# Designing a minibinder for UPF0260 protein HYPMC_2406

A tryptophan sits on a helix of our target, UPF0260 protein HYPMC_2406 from Pseudomonadota, offering its broad ring near a strand rich in acidic residues. What should a 76-residue minibinder place against such a surface? Every structure and outcome here is computed, not measured.

Target sequence: MLDGNDPPFWRTKTLEEMSPDEWEALCDGCGRCCLVKLEDEDTAQIYLTRLSCSMLDVRTCRCKDYPNRFEKMPDCLAIDIPRARELSWLPKSCAYRIVGEGGDLPWWHPLVSGTAETVHQAGISVRSFAMSERRVKQENYWKYIIPDLPDEAAEPPRPSRSGKGRKAAKSGK

Starting binder: SEEMERIIAVVDAILSEAVARGEIMPAERYVPPPSIMRRILAELRRRGVSERDVERAIEIDMQRRIRRSIGGVVIQ

Backbone model:
């Protein structure tokens, strides 16, 4: 939360100008980047699944051991500025994409609302549908492809940060 | 086996054609709606294929076409 009339860092800085703490704070905690991705060998199209990295806590949508993520998950990929702009599977709701394109953070972002719960209440996070990849054999991952994900909250802003929010319209089928 | 390969080819043709005609979205090729599943079953039943072999062919087709994407999981 910013104090007084100071404009927030995401409105005054480019991604390149952000400190490491500001960079990490920009993440909305949606968990979508931790979903397992599959590629069609014939078309090269990338599909998201409802399966999450085994290190993701599905209830909080945060990594269970973020400091050691690269050691424990060697395939873990850090988001940097080129990736924030170029990865096709990074959701349009991702704060790095929004701010990198000159936009402003939505009402449900924790930096705006003051609480980590609003990203879940708005239906943006994977909390409502993700399950750990640990529960599924890799040969069956195709069964968990999801046709679409909501790109933004379905709902109007609330008058305050009371924690009550509207969930987004459903997932696709 | 050669018979299973023929069954897989029918499955692939029906799914790929449904995508090409815009009847289903590309991702729905992997999560076909009931109407498409009924079409696959009806066609292969007409050819004398058991429902069990149809289900196996579908699994093989899907497994062959899809791979885990390089780059794995991204955690911020």
């Amino acid at each position: 939360m910013l104090d007084g009339n100071d404009p927030p860092f995401w409105r005054t800085k480019t991604l390149e100008e952000m400190s490491p703490d500001e960079w990490e704070a920009l993440c909305d905690g949606c968990g979508r980047c931790c979903l397992v991705k599959l590629e069609d060998e014939d078309t090269a199209q990338i599909y998201l699944t409802r399966l999450s990295c085994s290190m993701l806590d599905v209830r909080t949508c945060r990594c269970k051991d973020y400091p050691n993520r690269f050691e424990k998950m060697p395939d873990c990929l850090a988001i940097d500025i080129p990736r924030a702009r170029e990865l096709s599977w990074l959701p349009k709701s991702c704060a790095y994409r929004i701010v990198g394109e000159g936009g402003d953070l939505p009402w449900w972002h924790p930096l705006v609302s003051g609480t980590a719960e609003t990203v879940h209440q708005a239906g943006i996070s994977v909390r409502s549908f993700a399950m750990s990849e640990r529960r599924v054999k890799q040969e069956n991952y195709w069964k968990y492809i999801i046709p679409d994900l909501p790109d933004e909250a379905a709902e109007p802003p609330r008058p305050s940060r009371s924690g009550k929010g509207r969930k987004a319209a459903k997932s696709g089928k | 086996s050669e018979e299973m390969e023929r069954i897989i080819a029918v499955v692939d043709a029906i799914l790929s054609e449904a995508v090409a005609r815009g009847e289903i979205m590309p991702a729905e090729r992997y999560v076909p709606p009931p109407s498409i599943m009924r079409r696959i079953l009806a066609e292969l039943r007409r050819r004398g294929v058991s429902e069990r072999d149809v289900e196996r062919a579908i699994e093989i087709d899907m497994q062959r076409r899809i791979r885990r994407s390089i780059g794995g999981v991204v955690i911020q």

Each step mutates the parent sequence, the best binder so far, and is compared with it.

## Step 1

Binder Glu59 rests against that tryptophan, Trp142, and pairs with target Lys143, while binder Arg68 pairs with target Glu133. What affinity change is expected from glutamate 59 to phenylalanine with arginine 68 to tyrosine?

A large decrease, with no reliable pose. Aromatic rings cannot replace either salt bridge, which may explain it.

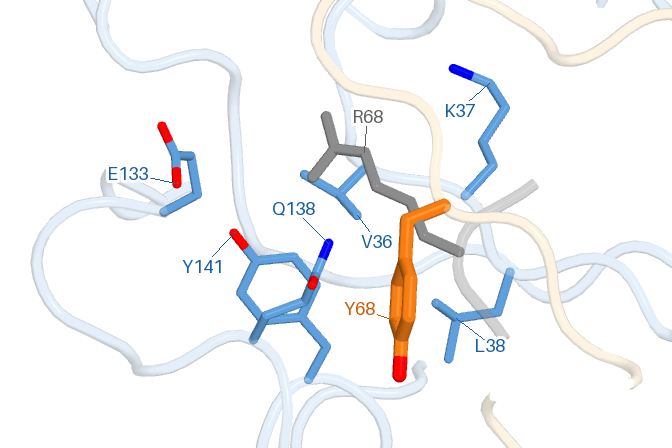
Arginine 68 to tyrosine near target Glu133 and Tyr141, with the old side chain gray, the new orange and the target blue. The close-ups each come from a single predicted structure, whose polar contacts are dashed; only those that persist from model to model count as bonds in the text.

## Step 2

Binder Tyr30 hydrogen-bonds to target Asp40, Ile66 nestles against target Leu38, Tyr47 and Ile145, and Arg67 pairs with target Glu41. Do tyrosine 30 to aspartate, isoleucine 66 to alanine and arginine 67 to valine do anything to binding?

Yes, they greatly weaken predicted binding, leaving the placement uncertain. Lost hydrophobic bulk, a lost charge pair and a new acid near Asp40 could all contribute.

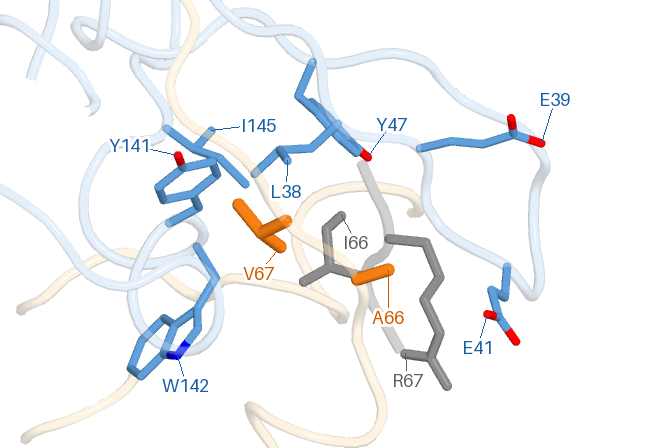
Isoleucine 66 to alanine and arginine 67 to valine, overlaid on the earlier pose, near target Leu38, Glu41 and Tyr47.

## Step 3

Binder Pro26 and Tyr30 lean on target Tyr47, and Met62 on target Trp142. Is binding preserved with proline 26 to glycine, tyrosine 30 to phenylalanine and methionine 62 to isoleucine?

No, predicted binding falls sharply, and no convincing complex emerges. Phenylalanine lacks the hydroxyl that reached target Asp40, though a looser helix or poorer fit against Trp142 could matter as much.

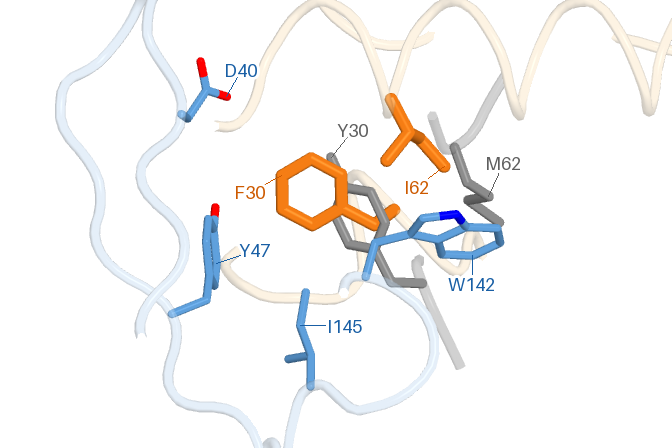
Tyrosine 30 to phenylalanine and methionine 62 to isoleucine near target Asp40, Tyr47 and Trp142.

## Step 4

Binder Gln63 hydrogen-bonds to the backbone of target Glu139, Arg65 bridges target Asp40 and Asp42, and Gly71 grazes target Asp75. Consider glutamine 63 to isoleucine, arginine 65 to aspartate and glycine 71 to histidine. Do they raise, lower or preserve binding?

They lower it greatly in the prediction, with no trustworthy pose. An aspartate facing two target aspartates suggests repulsion, although the mutations cannot be separated.

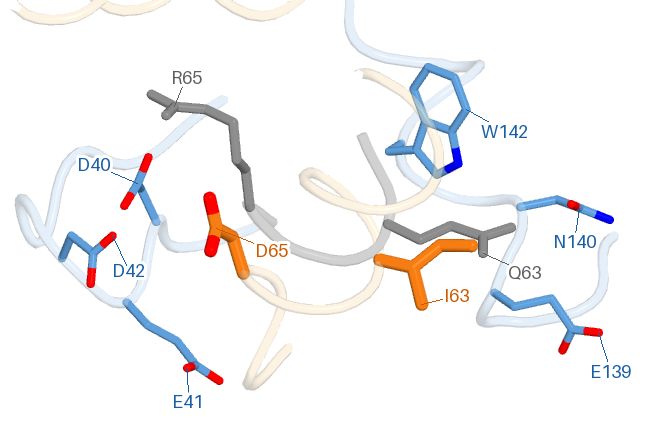
Arginine 65 to aspartate and glutamine 63 to isoleucine near target Asp40, Asp42 and Glu139.

## Step 5

Binder Arg65 holds that aspartate pair, while the terminal Gln76 only brushes target Trp23 and Glu24. Is binding gained or reduced with arginine 65 to tyrosine and glutamine 76 to isoleucine?

Much reduced, by prediction, and the docking is uncertain. Since Gln76 touches so little, losing the arginine's charge is the likelier cause.

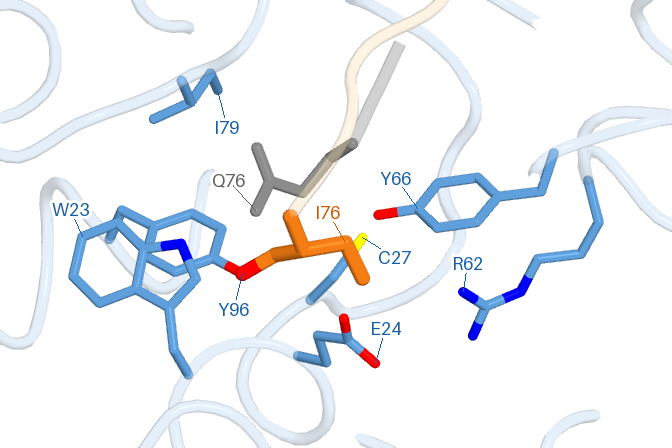
Glutamine 76 to isoleucine near target Trp23, Glu24 and Tyr66.

## Step 6

On one binder helix, Glu59 meets target Lys143, Gln63 meets Glu139, and Arg64 skims Glu41. What affinity change is expected from glutamate 59 to aspartate, glutamine 63 to isoleucine and arginine 64 to tyrosine?

A large decrease, again without a dependable pose. Aspartate may be too short to reach Lys143, and isoleucine has no side-chain hydrogen bond to offer.

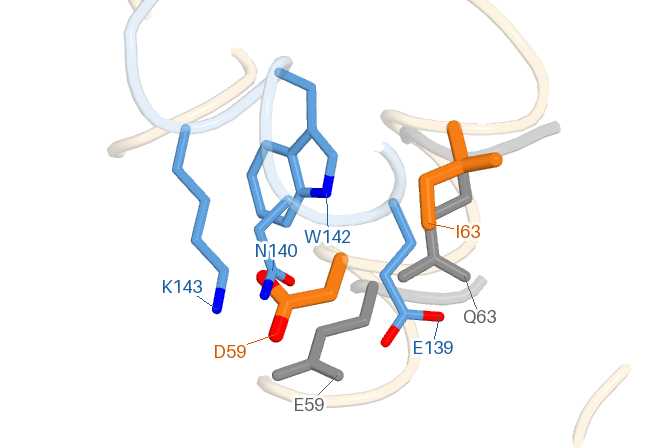
Glutamate 59 to aspartate and glutamine 63 to isoleucine, overlaid on the earlier pose, near target Glu139, Trp142 and Lys143.

## Step 7

Binder Gln63 lies against target Glu139, and Ser69 against target Lys37 and Leu38. Do glutamine 63 to lysine and serine 69 to valine do anything to binding?

Yes, they strengthen predicted binding, and this becomes the parent sequence. Lys63 forms a salt bridge with Glu139. Val69 keeps a backbone bond to Lys37 and adds contact with target Glu39. Charge matching and valine's preference for extended backbones may both help.

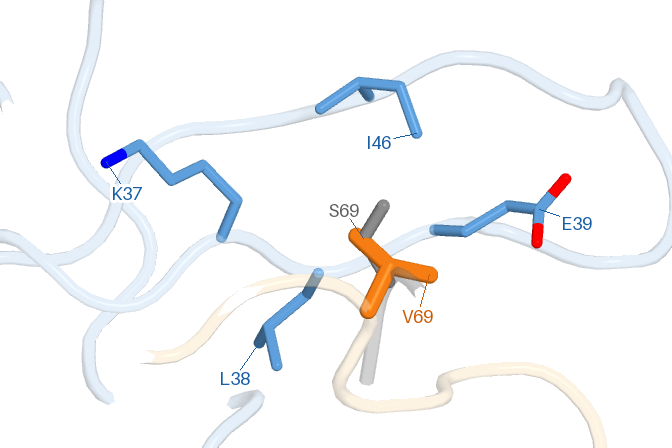
Serine 69 to valine near target Lys37, Leu38 and Glu39.

## Step 8

In the binder's tail, Val73 bonds to the backbone of target Cys33 and touches Leu77, Ile79 and Trp89, while Val74 contacts target Tyr66 and Phe70. Is binding preserved with valine 73 to arginine and valine 74 to alanine?

No, predicted binding is reduced. Arg73 lands near target Arg62, and Ala74 loses backbone bonds to Leu77 and Ile79. Repulsion and thinner packing plausibly hurt in this arrangement.

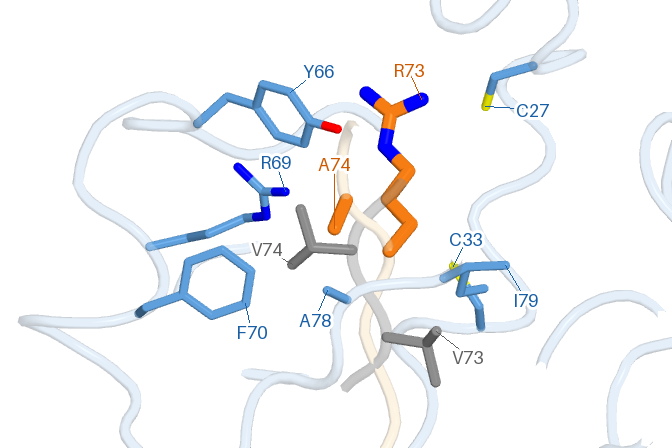
Valine 73 to arginine and valine 74 to alanine near target Cys33, Tyr66 and Phe70.

## Step 9

Binder Ile66 touches target Leu38, Asp40 and Trp142, and both tail valines remain in place. Consider isoleucine 66 to valine together with valine 73 to arginine and valine 74 to alanine. Do they raise, lower or preserve binding?

They raise predicted binding, and all three carry forward. Val66 sits against target Leu38 and Glu39. Arg73 now pairs with target Asp75 and Glu133, while Ala74 takes over the Cys33 backbone bond. Only Val66 distinguishes this variant from the last, so the smaller residue may let the tail settle differently.

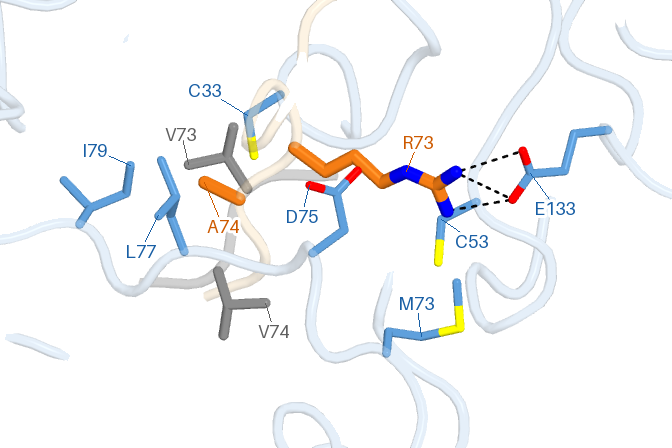
Valine 73 to arginine and valine 74 to alanine near target Cys33, Asp75 and Glu133.

## Step 10

Binder Arg45 has no lasting target contact, and Ile70 just reaches target Asp75. Is binding gained or reduced with arginine 45 to lysine and isoleucine 70 to valine?

Neither; predicted binding is about unchanged, so the parent sequence stays. Lys45 remains uninvolved and Val70 marginal, as suits conservative changes at the periphery.

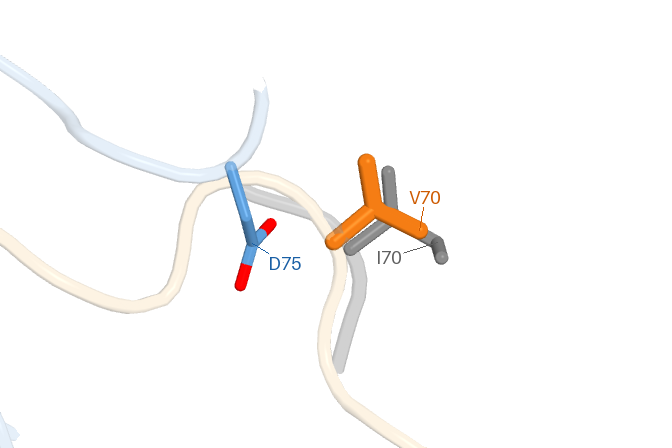
Isoleucine 70 to valine near target Asp75.

## Step 11

Binder Tyr30 bonds to target Asp40, Val66 touches Leu38, and Arg67 engages Glu39 and Glu41. What affinity change is expected from tyrosine 30 to leucine, valine 66 to methionine and arginine 67 to asparagine?

A large decrease. Leu30 still touches target Tyr47 and Ile145, and Met66 reaches Trp142, but the Asp40 hydrogen bond disappears. Asn67 bonds to target Gln138, giving up the Glu39 backbone bond and Glu41 salt bridge. Packing apparently cannot compensate for these polar links.

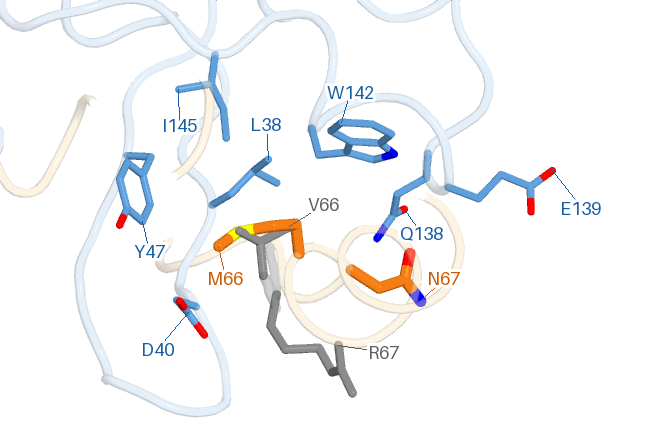
Valine 66 to methionine and arginine 67 to asparagine near target Leu38, Gln138 and Trp142.

## Step 12

Binder Arg45 and Ile70 contribute little contact, whereas Ile75 lies against target Cys34, Cys63 and Tyr66. Do arginine 45 to lysine, isoleucine 70 to valine and isoleucine 75 to alanine do anything to binding?

Not really; the prediction is neutral and they are set aside. Val70 rests on target Asp75, and Ala75 moves to target Glu24 and Cys27. The tail seems able to trade one resting place for another.

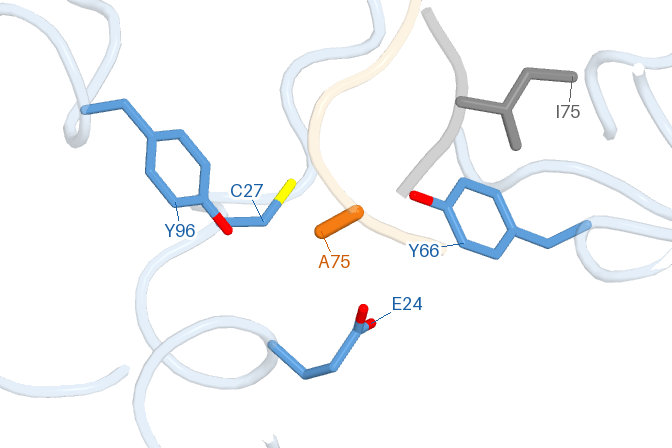
Isoleucine 75 to alanine, with the old binder overlaid on the new pose, near target Glu24, Cys27 and Tyr66.

## Step 13

Binder Ala27 touches target Tyr47, Arg67 pairs with Glu41, and Gly71 makes a backbone hydrogen bond to Asp75. Is binding preserved with alanine 27 to leucine, arginine 67 to leucine and glycine 71 to proline?

No, predicted binding drops steeply and no pose is credible. Leucine could crowd position 27 and removes the charge at 67, while proline may disrupt the strand.

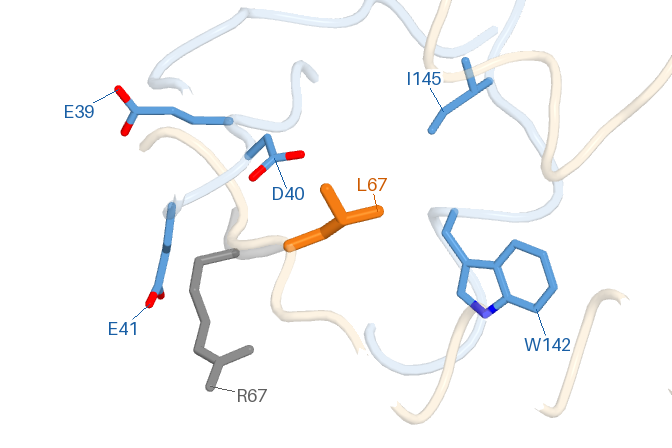
Arginine 67 to leucine near target Glu39, Asp40 and Glu41.

## Step 14

Binder Arg65 pairs with target Asp40 and Asp42, Arg68 pairs with Asp75, and Gln76 touches Cys27 and Tyr96. Consider arginine 65 to glutamine, arginine 68 to valine and glutamine 76 to leucine. Do they raise, lower or preserve binding?

They lower predicted binding greatly. Gln65 still hydrogen-bonds to both aspartates, Val68 finds target Leu38 and Tyr141, and Leu76 adds target Ile79. Such neutral contacts seem poor substitutes for salt bridges here.

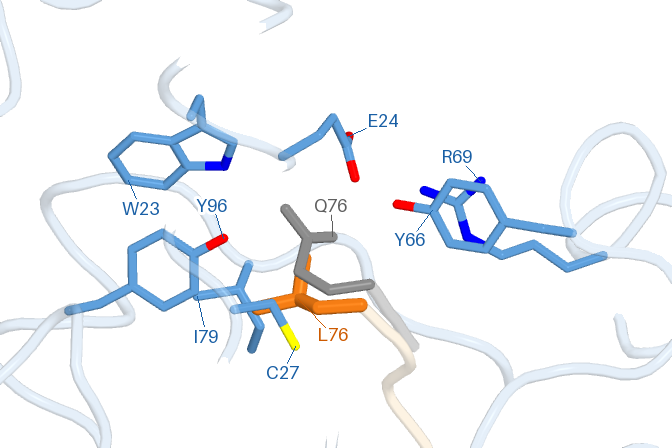
Glutamine 76 to leucine near target Cys27, Ile79 and Tyr96.

## Step 15

Binder Met62 rests on target Trp142, while Arg68 and Gly71 both engage target Asp75. Is binding gained or reduced with methionine 62 to phenylalanine, arginine 68 to leucine and glycine 71 to arginine?

Greatly reduced, according to the prediction. Phe62 keeps Trp142, Leu68 touches target Gln138, and Arg71 pairs with target Asp75 and Glu133. The contacts alone do not explain the drop, though position 71 loses its backbone bond and may need glycine's compactness.

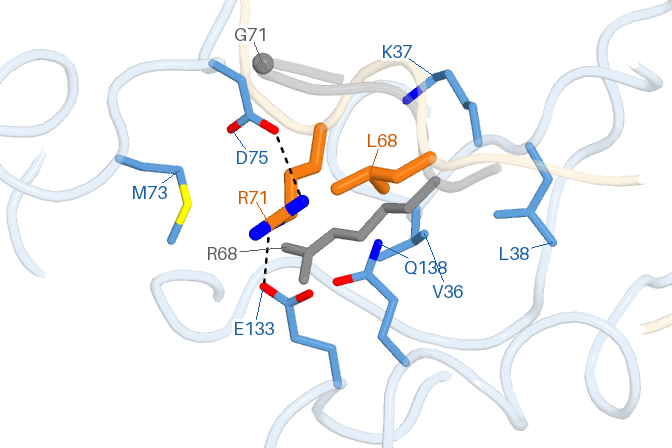
Glycine 71 to arginine and arginine 68 to leucine, with the old binder overlaid on the new pose, near target Asp75, Glu133 and Gln138.

## Step 16

Binder Tyr30 and Arg65 both hold target Asp40, and Lys63 pairs with target Glu139. What affinity change is expected from tyrosine 30 to proline, lysine 63 to leucine and arginine 65 to tyrosine?

A large decrease, with no settled pose. Both positive charges vanish from an acidic surface, and proline probably distorts its helix.

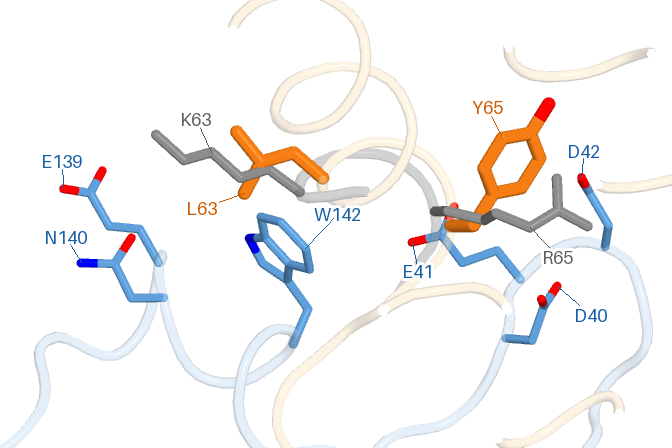
Arginine 65 to tyrosine and lysine 63 to leucine, overlaid on the earlier pose, near target Asp40, Asp42 and Glu139.

## Step 17

Binder Ser16 has no steady partner, Val31 skims target Lys143 and Ile145, and Ile75 touches target Cys34 and Tyr66. Do serine 16 to aspartate, valine 31 to glutamine and isoleucine 75 to alanine do anything to binding?

Yes, they strengthen predicted binding, giving a new parent sequence. Gln31 hydrogen-bonds to the backbone of Lys143 and Ile145. Asp16 stays clear of the target, and Ala75 meets Glu24 and Cys27, as in neutral step 12. Gln31 is therefore the likeliest contributor, though it is never tested alone.

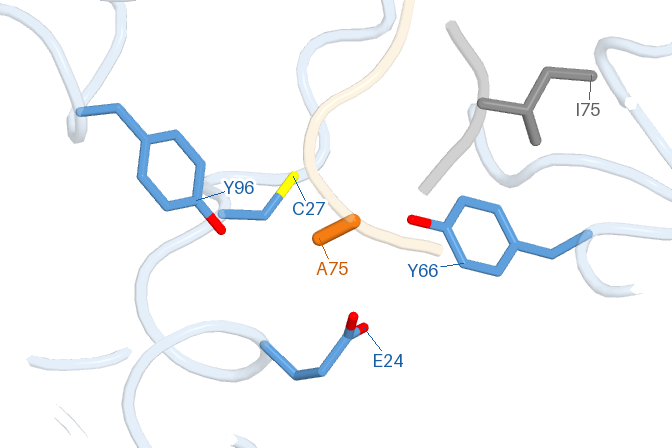
Isoleucine 75 to alanine, with the old binder overlaid on the new pose, near target Glu24, Cys27 and Tyr66.

## Step 18

Binder Ile70 touches target Asp75 and Leu77, Gly72 grazes Trp89, and Arg73 now lies against Cys33 and bonds to the Cys61 backbone. Is binding preserved with isoleucine 70 to alanine, glycine 72 to tyrosine and arginine 73 to lysine?

Yes, predicted binding is essentially preserved, and the parent sequence stands. Tyr72 gains packing against target Leu77, Ile79 and Trp89, but Ala70 loses Asp75 and Lys73 loses Cys61. Gains and losses may cancel.

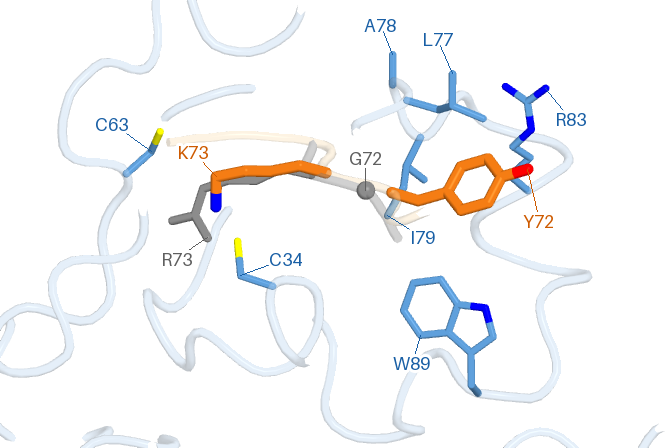
Arginine 73 to lysine and glycine 72 to tyrosine near target Cys34, Ile79 and Trp89.

## What this target wants

The best design comes from step 17 and includes the mutations of steps 7 and 9. Its modelled interface is confident, and its predicted binding far exceeds the starting binder's.

Final binder: SEEMERIIAVVDAILDEAVARGEIMPAERYQPPPSIMRRILAELRRRGVSERDVERAIEIDMKRRVRRVIGGRAAQ

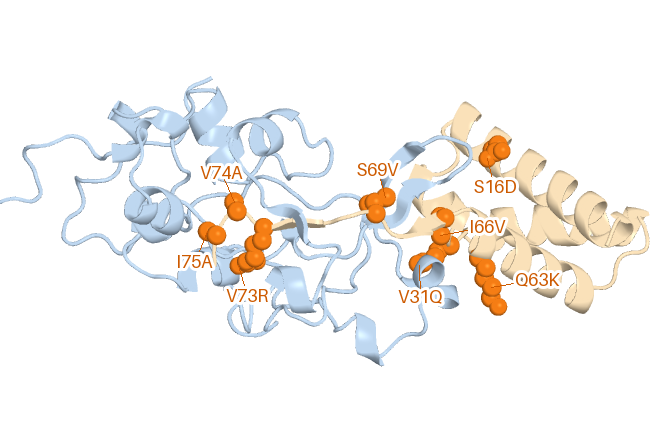
The final complex, with the target pale blue, the binder pale orange and side chains that differ from the start as orange spheres.

The predictions favor positive binder side chains facing the target's acids: Lys63 at Glu139, Arg65 at Asp40 and Asp42, Arg67 at Glu39 or Glu41, and Arg68 at Asp75 and Glu133. Binder Glu59 supplies the opposite charge for target Lys143.

They also favor binder Met62 against target Trp142, Tyr30 packing on target Tyr47 while bonding to Asp40, and a hydrogen-bonding Gln31 reaching the target's backbone. Compact valines suit binder positions 66 and 69, and Gly71 and Arg73 pair with the backbone around target Leu77. Binder positions 45, 70 and 75 appear more forgiving.

The predictions argue against stripping the charge from binder Arg65, Arg67 or Arg68, replacing Tyr30, or enlarging Gly71. Each such change comes bundled with others, so these warnings rest on recurring patterns. Tail mutations need judging in context, since the same pair is predicted to hurt with Ile66 yet belongs to an improved design with Val66.